# A helical minibinder against a bacterial cytotoxin

The starting design is a 75-residue helical minibinder that lies against the helices and strands of a bacterial cytotoxin.

Target sequence: MKIIRSPRFDRAYKKLPNEIKELFKNKFRLFISSNMKHPSLRVKRIKGTKDIWEASIGMNYRFTFQKIESNVNLRVIGGHKVVEKP

Starting binder sequence: MEEEEIEKEAKRLVKKYKDADELIEVVVKLAKELNPESILVIMTPFLFGEDIGFDERALKAYEKAQEVYDEKRAQ

Folding the sequences together gives this model.
Amino acid sequence: MKIIRSPRFDRAYKKLPNEIKELFKNKFRLFISSNMKHPSLRVKRIKGTKDIWEASIGMNYRFTFQKIESNVNLRVIGGHKVVEKP
Amino acid sequence: MEEEEIEKEAKRLVKKYKDADELIEVVVKLAKELNPESILVIMTPFLFGEDIGFDERALKAYEKAQEVYDEKRAQ
Repeated sequence: MKIIRSPRFDRAYKKLPNEIKELFKNKFRLFISSNMKHPSLRVKRIKGTKDIWEASIGMNYRFTFQKIESNVNLRVIGGHKVVEKP
Repeated sequence: MEEEEIEKEAKRLVKKYKDADELIEVVVKLAKELNPESILVIMTPFLFGEDIGFDERALKAYEKAQEVYDEKRAQ
């Protein structure tokens, strides 16, 4: 499984509070080790999209990603509003 | 090793090994000696570490460490 970061994800990630960056990194390791299936991640497909998914990192933060073949493309990270423009 | 110290070590390696192939060789050698859980810990800062997580050489090292991780998980 290869992780690709979009420029949009990178810009959003850099603006995160340090506490949220640490939560993300912890959840990211869980995301990898559980093959995206750990219940705490609350992974689900975003309705109205072909193959865009969301995962929770806690404190009302989440990230969106797309599964393309063997790749996971990280699209954006932020608060609850990311699901409006995933 | 605590996460803060692990990120500092990742930064040190990126600064020390300016050639991407040398950095990759060191990181892969370390990953092959570790269990999968430890590989996850050492590889994360190469992708998301402050000051290094957007460096192309660090990204290549991450990708190769993840290949080692995936191989070990498949065993």

Binder helix 3 runs through the middle of the interface. Its Leu40 and Thr44 rest on the target helix bearing Lys25, Arg29 and Ile32, while its Leu47 and Phe48 reach a largely hydrophobic patch around target Phe28. Binder helix 1 supplies salt bridges, the loop after helix 3 meets target Arg5, and helix 4 touches the target's N-terminus, Ile32 and Ser33. All structures and outcomes here are computed, and none has been tested experimentally.

Each round edits the reference, meaning the best design so far.

## Helix 3 and the approach to it

In round 1, Leu40Glu is predicted to bind far worse. Binder Leu40 lies against target Arg29, Ile32 and Ser33, whereas the variant cannot be placed reliably on the target. Although glutamate could in principle pair with arginine, the site seems to need a nonpolar side chain to cover the isoleucine and the arginine's carbon stem.

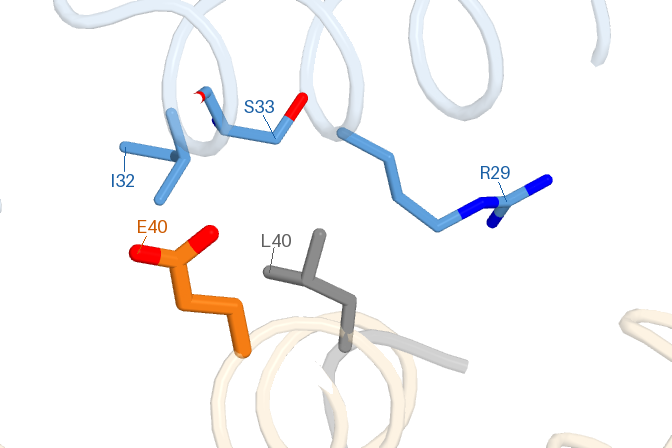
Leu40Glu is shown beside target Arg29, Ile32 and Ser33, with the old side chain in gray, the new one in orange and target residues in blue. In every panel, a dashed line is a polar contact in that particular model; the text follows the consensus of the predictions, so the two can differ.

Round 2 makes Glu33Lys/Asn35Ser/Ala65Leu, and predicted affinity increases. None of these positions holds a steady target contact before or after. Elsewhere, binder Arg73 gains a hydrogen bond to the backbone of target Ile32, and binder Leu47 loses its backbone hydrogen bond to target Arg5. The benefit may come through the binder's own fold, but no single edit can be credited. All three pass into the new reference.

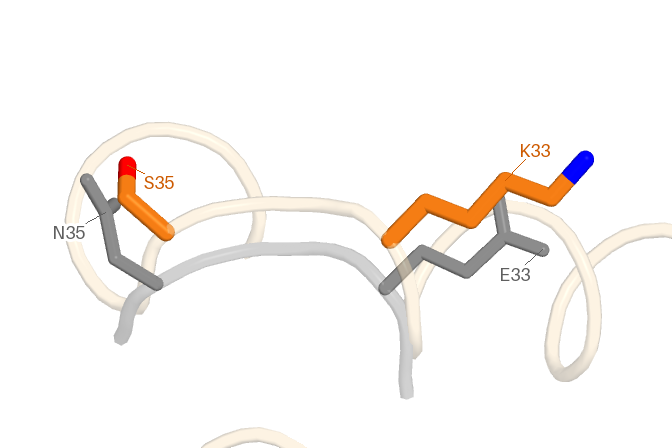
Glu33Lys and Asn35Ser are shown, with no target residue near enough to draw.

## The central patch and helix 4

With Phe48Ile/Tyr62Met/Tyr69Glu in round 3, predicted affinity is much lower. In the reference, binder Phe48 nestles among target Arg5, Phe9, Tyr13, Phe24, Lys25, Phe28 and Leu74. Binder Tyr62 touches target Phe28, and binder Tyr69 covers target Ile32. The variant has no dependable binding arrangement. Removing these rings probably strips away much of the hydrophobic fit, though their separate contributions are unknown.

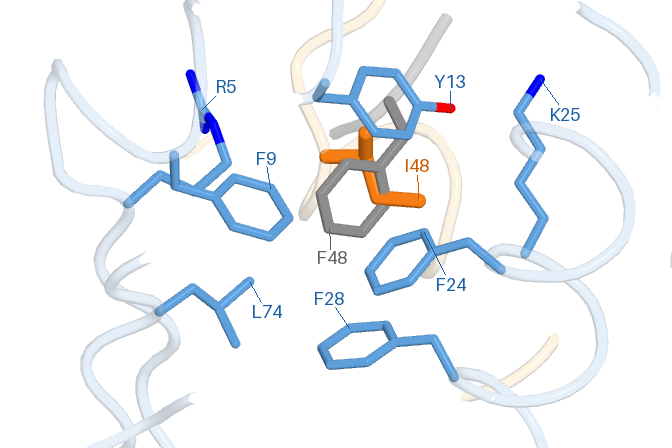
Phe48Ile is shown among target residues including Phe9, Tyr13, Phe24, Phe28 and Leu74.

Round 4, Gly53Asp/Tyr62Ile/Arg73Asn, is expected to reduce affinity greatly. Beforehand, binder Gly53 makes a backbone hydrogen bond to target Arg5, binder Tyr62 meets target Phe28, and binder Arg73 bonds to the backbone of target Ile32 and Ser33. Afterwards the binder's placement is uncertain. Aspartate may restrict the loop, isoleucine lacks the ring, and asparagine has less reach than arginine, so any of them could contribute.

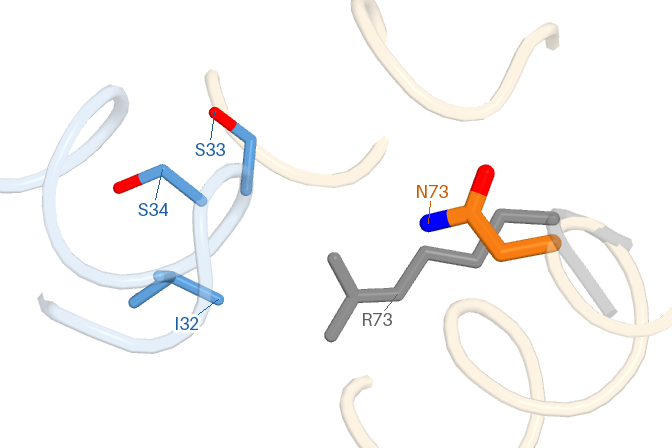
Arg73Asn appears beside target Ile32, Ser33 and Ser34.

Ala58Lys, in round 5, is predicted to bind much worse. Neither side chain steadily touches the target. Binder Leu47 regains its hydrogen bond to target Arg5 but leaves target Phe28, and binder Phe54 leaves target Asp10. A long, charged residue in helix 4 may disturb the binder's internal packing and so displace neighbouring interface residues.

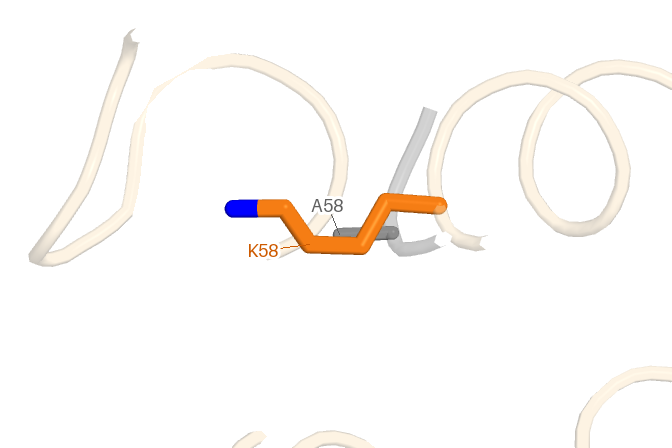
Ala58Lys is shown, with no target residue within drawing distance.

## Around target Ile32 and Arg5

Round 6 tries Pro36Ile, and predicted affinity is about the same. This position at the start of helix 3 has no lasting target contact with either residue. Binder Gln66 and Arg73 gain packing against target Met1 and Ser33 respectively, while binder Tyr62 loses target Phe28. These shifts bring no clear advantage, so the reference keeps proline.

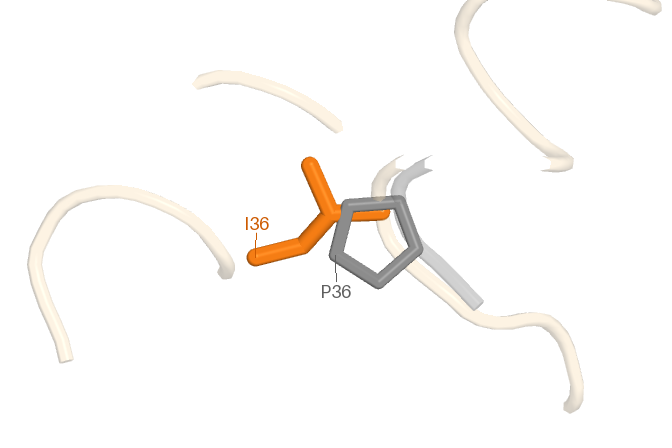
Pro36Ile is shown, with no target residue close enough to include.

After Tyr69Met in round 7, predicted affinity decreases sharply. The binder's tyrosine lies against target Ile32, which methionine only grazes. This single edit isolates position 69 and suggests that hydrophobicity alone is insufficient there: a broad, rigid ring probably covers the isoleucine better than a thin, flexible chain.

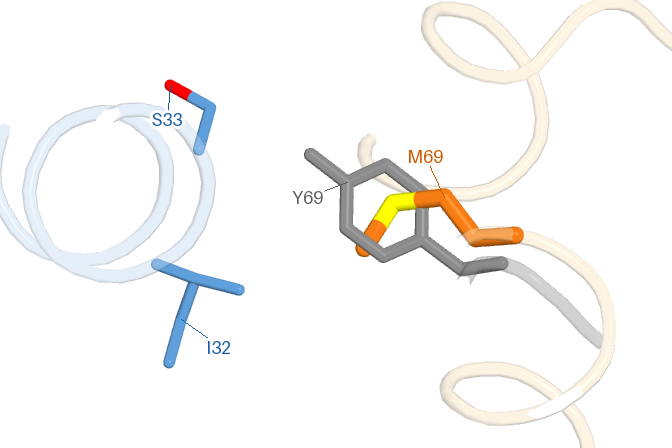
Tyr69Met is shown next to target Ile32 and Ser33.

Met43Ile leaves predicted affinity essentially unchanged in round 8. Binder Met43 just brushes target Ile32, and its replacement makes no steady contact, so there is apparently little to lose. Nearby, binder Thr44 gains a hydrogen bond to target Arg29, while binder Phe48 loses contact with target Tyr13. The edit is not kept.

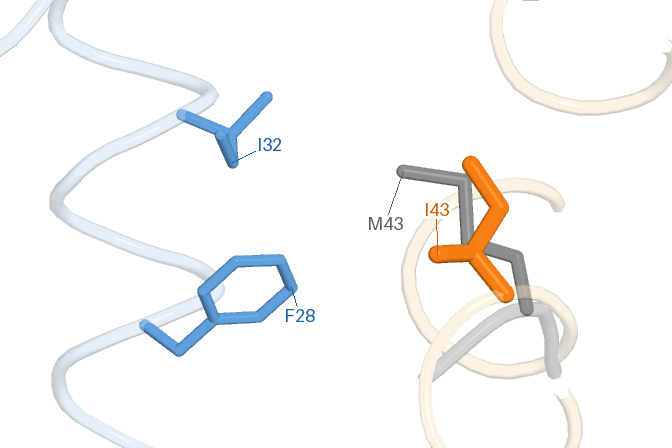
Met43Ile appears with target Phe28 and Ile32.

Round 9 combines Leu40Trp/Gly53Trp/Tyr69Ile and is predicted to bind far worse. The original residues contact target Arg29, Ile32 and Arg5, and the variant finds no reliable position. Tryptophan may be too bulky at binder position 40 or in place of the loop's glycine, and position 69 again loses its ring. The round cannot separate these explanations.

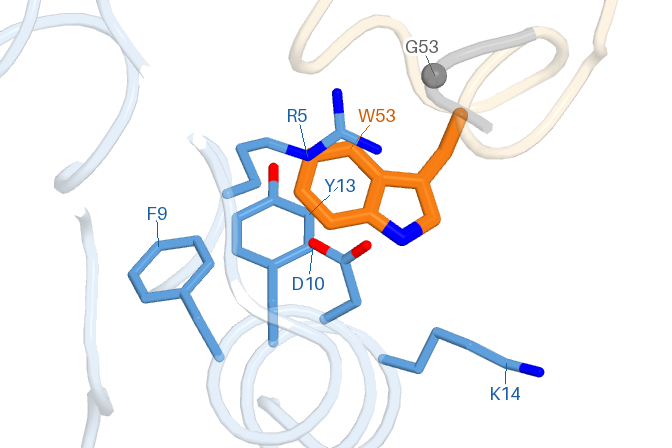
Gly53Trp is shown with target Arg5, Phe9, Asp10, Tyr13 and Lys14.

## The middle of helix 3, helix 1 and the loop

In round 10, Thr44Val/Ile52Leu is expected to enhance affinity, and it becomes the reference. Binder Thr44 rests on target Lys25, whereas Val44 also reaches target Phe28 and Arg29. Valine has nearly the shape of threonine, with a methyl replacing the hydroxyl, which plausibly suits the ring and the carbon stems of these residues. Binder Leu40 and Val41 also gain backbone hydrogen bonds to target Arg29. Position 52 shows no steady contact in either form, but the edits arrive together, so valine cannot take sole credit.

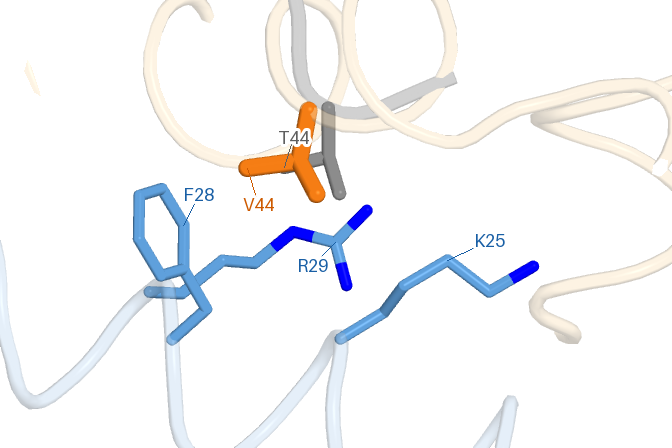
Thr44Val is shown against target Lys25, Phe28 and Arg29.

Round 11 introduces Lys8Ala, and predicted affinity is higher, so the edit is carried forward. Neither residue steadily touches the target. Binder Glu3 actually loses a salt bridge to target Lys25, and binder Val44 loses contact with target Phe28, so these changes do not explain the gain. Alanine favors helices and may stabilize helix 1.

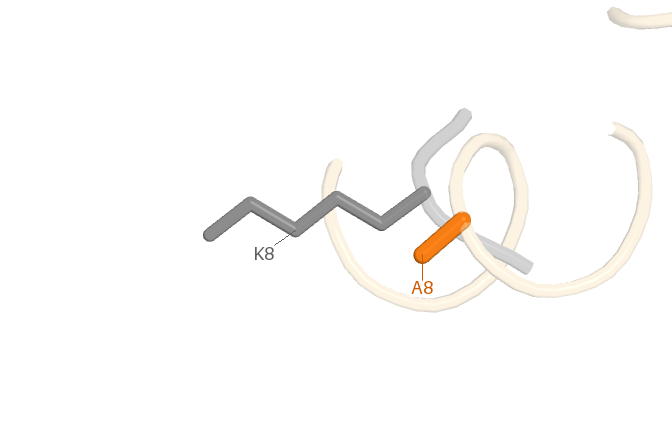
Lys8Ala is shown, with no target residue near enough to appear.

With Asp51Lys/Leu52Glu in round 12, predicted affinity is far lower. In the current reference, binder Asp51 forms a salt bridge with target Lys21, and binder Leu52 has now settled against target Arg5, Asp10, Tyr13 and Lys14. Neither replacement holds a contact, and binder Glu7 also loses its salt bridge to target Lys25. Both the charge reversal and the loss of a nonpolar side chain could loosen the loop from the target.

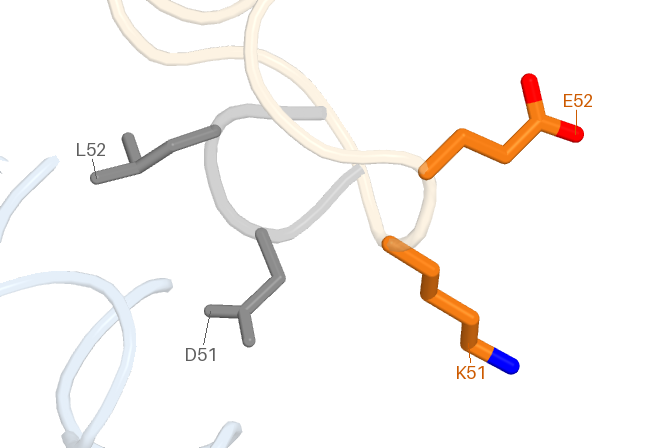
Asp51Lys/Leu52Glu is shown with the old binder laid onto the new pose and no target residue close enough to draw.

Glu7Trp/Leu40Asp, in round 13, is predicted to bind much worse. Binder Glu7 pairs with target Lys25, though it also sits near the like-charged target Glu22, and binder Leu40 covers target Arg29 and Ile32. No trustworthy arrangement emerges for the variant. Any relief of repulsion seems outweighed by losing the salt bridge, putting a short acid on a nonpolar surface, or both.

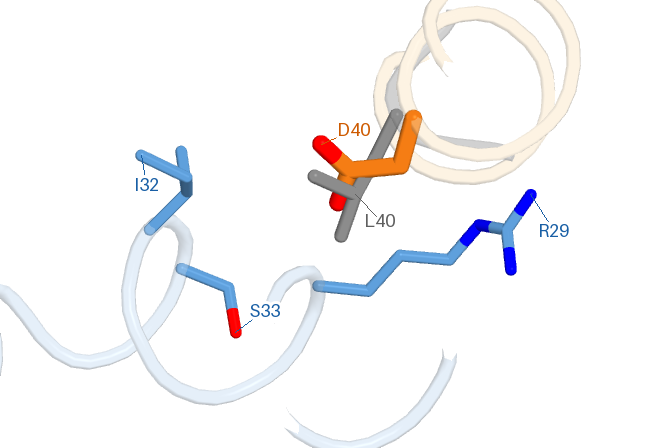
Leu40Asp is shown near target Arg29, Ile32 and Ser33, with the variant laid onto the earlier design's pose.

## The target's N-terminus

In round 14, Gln66Ser is expected to reduce affinity. Both side chains form a hydrogen bond to the backbone of target Met1. However, binder Leu40 loses its backbone hydrogen bond to target Arg29, and binder Leu47 loses both its bond to target Arg5 and its contact with target Phe28. The shorter serine may keep its own bond at the price of a shift along helix 3, which new contacts from binder Glu3 and Met43 apparently do not offset.

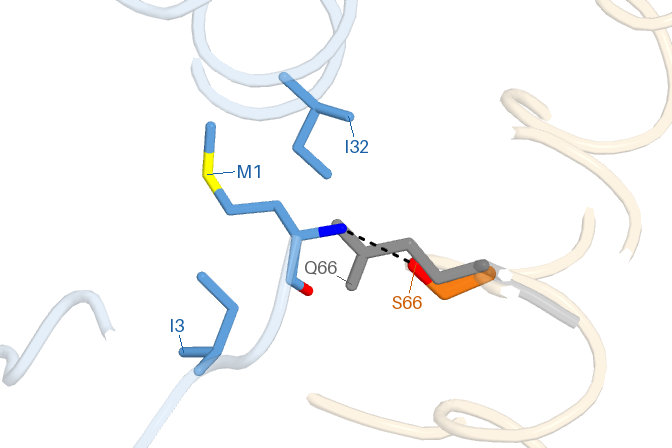
Gln66Ser appears with target Met1, Ile3 and Ile32.

## Helix 3 together with the loop

Round 15 makes Leu40Gln/Leu52Lys, and predicted affinity decreases greatly. Binder Gln40 still touches target Ile32 but loses target Arg29, while Lys52 keeps none of leucine's contacts. The binder shifts on the target and its salt bridges rearrange, with binder Glu7 replacing Glu3 as the partner of target Arg29. The leucines probably help fix the binder's position in a way these polar side chains cannot.

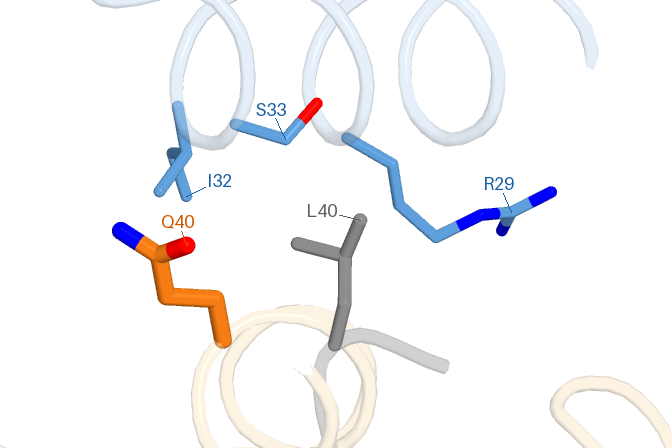
Leu40Gln is shown beside target Arg29, Ile32 and Ser33.

Val44Ala/Leu52Phe/Glu63Met, in round 16, is predicted to bind far worse. In the reference, binder Val44 lies on target Lys25 and Arg29, binder Leu52 sits by target Tyr13, and binder Glu63 only skims target Lys2. The variant's placement is too uncertain to assign contacts. Alanine may leave a gap and phenylalanine may crowd the loop's site, although no edit is tested alone.

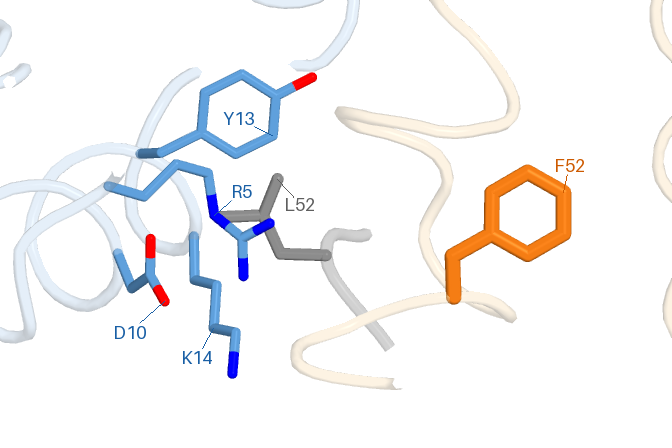
Leu52Phe is shown with target Arg5, Asp10, Tyr13 and Lys14, the variant laid onto the earlier design's pose.

## The interface as a whole

The best design is the reference from round 11, carrying Lys8Ala/Glu33Lys/Asn35Ser/Thr44Val/Ile52Leu/Ala65Leu. It is predicted to bind far better than the start, and its interface is modelled with confidence.

Final binder sequence: MEEEEIEAEAKRLVKKYKDADELIEVVVKLAKKLSPESILVIMVPFLFGEDLGFDERALKAYEKLQEVYDEKRAQ

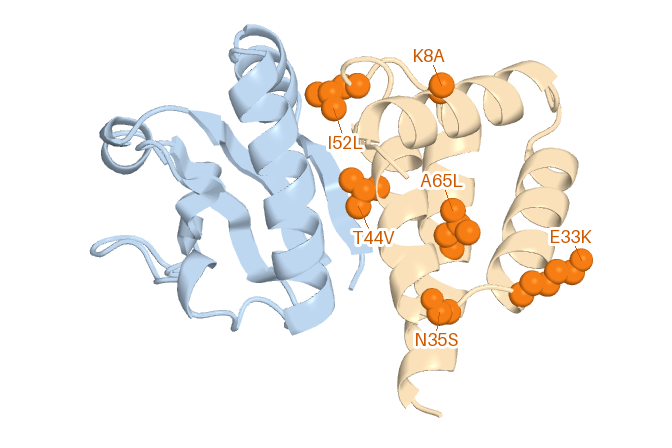
The whole final complex is shown with the target in pale blue, the binder in pale orange and side chains that differ from the start as orange spheres.

The predictions favor a closely fitting nonpolar face on binder helix 3. Leucine at 40 covers target Arg29 and Ile32, and valine at 44 lies along target Lys25 and Arg29. Leucine at 47 and phenylalanine at 48 occupy the patch around target Phe28, and leucine at 52 extends this face to target Tyr13. Of these, only position 40 is tested alone, so the case for the rest lies in contacts and combined edits.

Around that core, the favored design has acids at binder positions 3, 7 and 51, facing target Arg29, Lys25 and Lys21 respectively. Long polar side chains, binder Gln66 and Arg73, reach the target's backbone. Binder Tyr62 lies on target Ile3, and tyrosine is preferred to methionine at 69, although that position is not among the final design's steady contacts.

The predictions weigh against charged or polar replacements for the leucines at 40 and 52, lysine at 58, serine at 66, and combinations that remove the aromatic rings or replace binder Gly53. Although this target surface is rich in lysine and arginine, they favor covering its centre with nonpolar side chains and pairing its charges at the rim.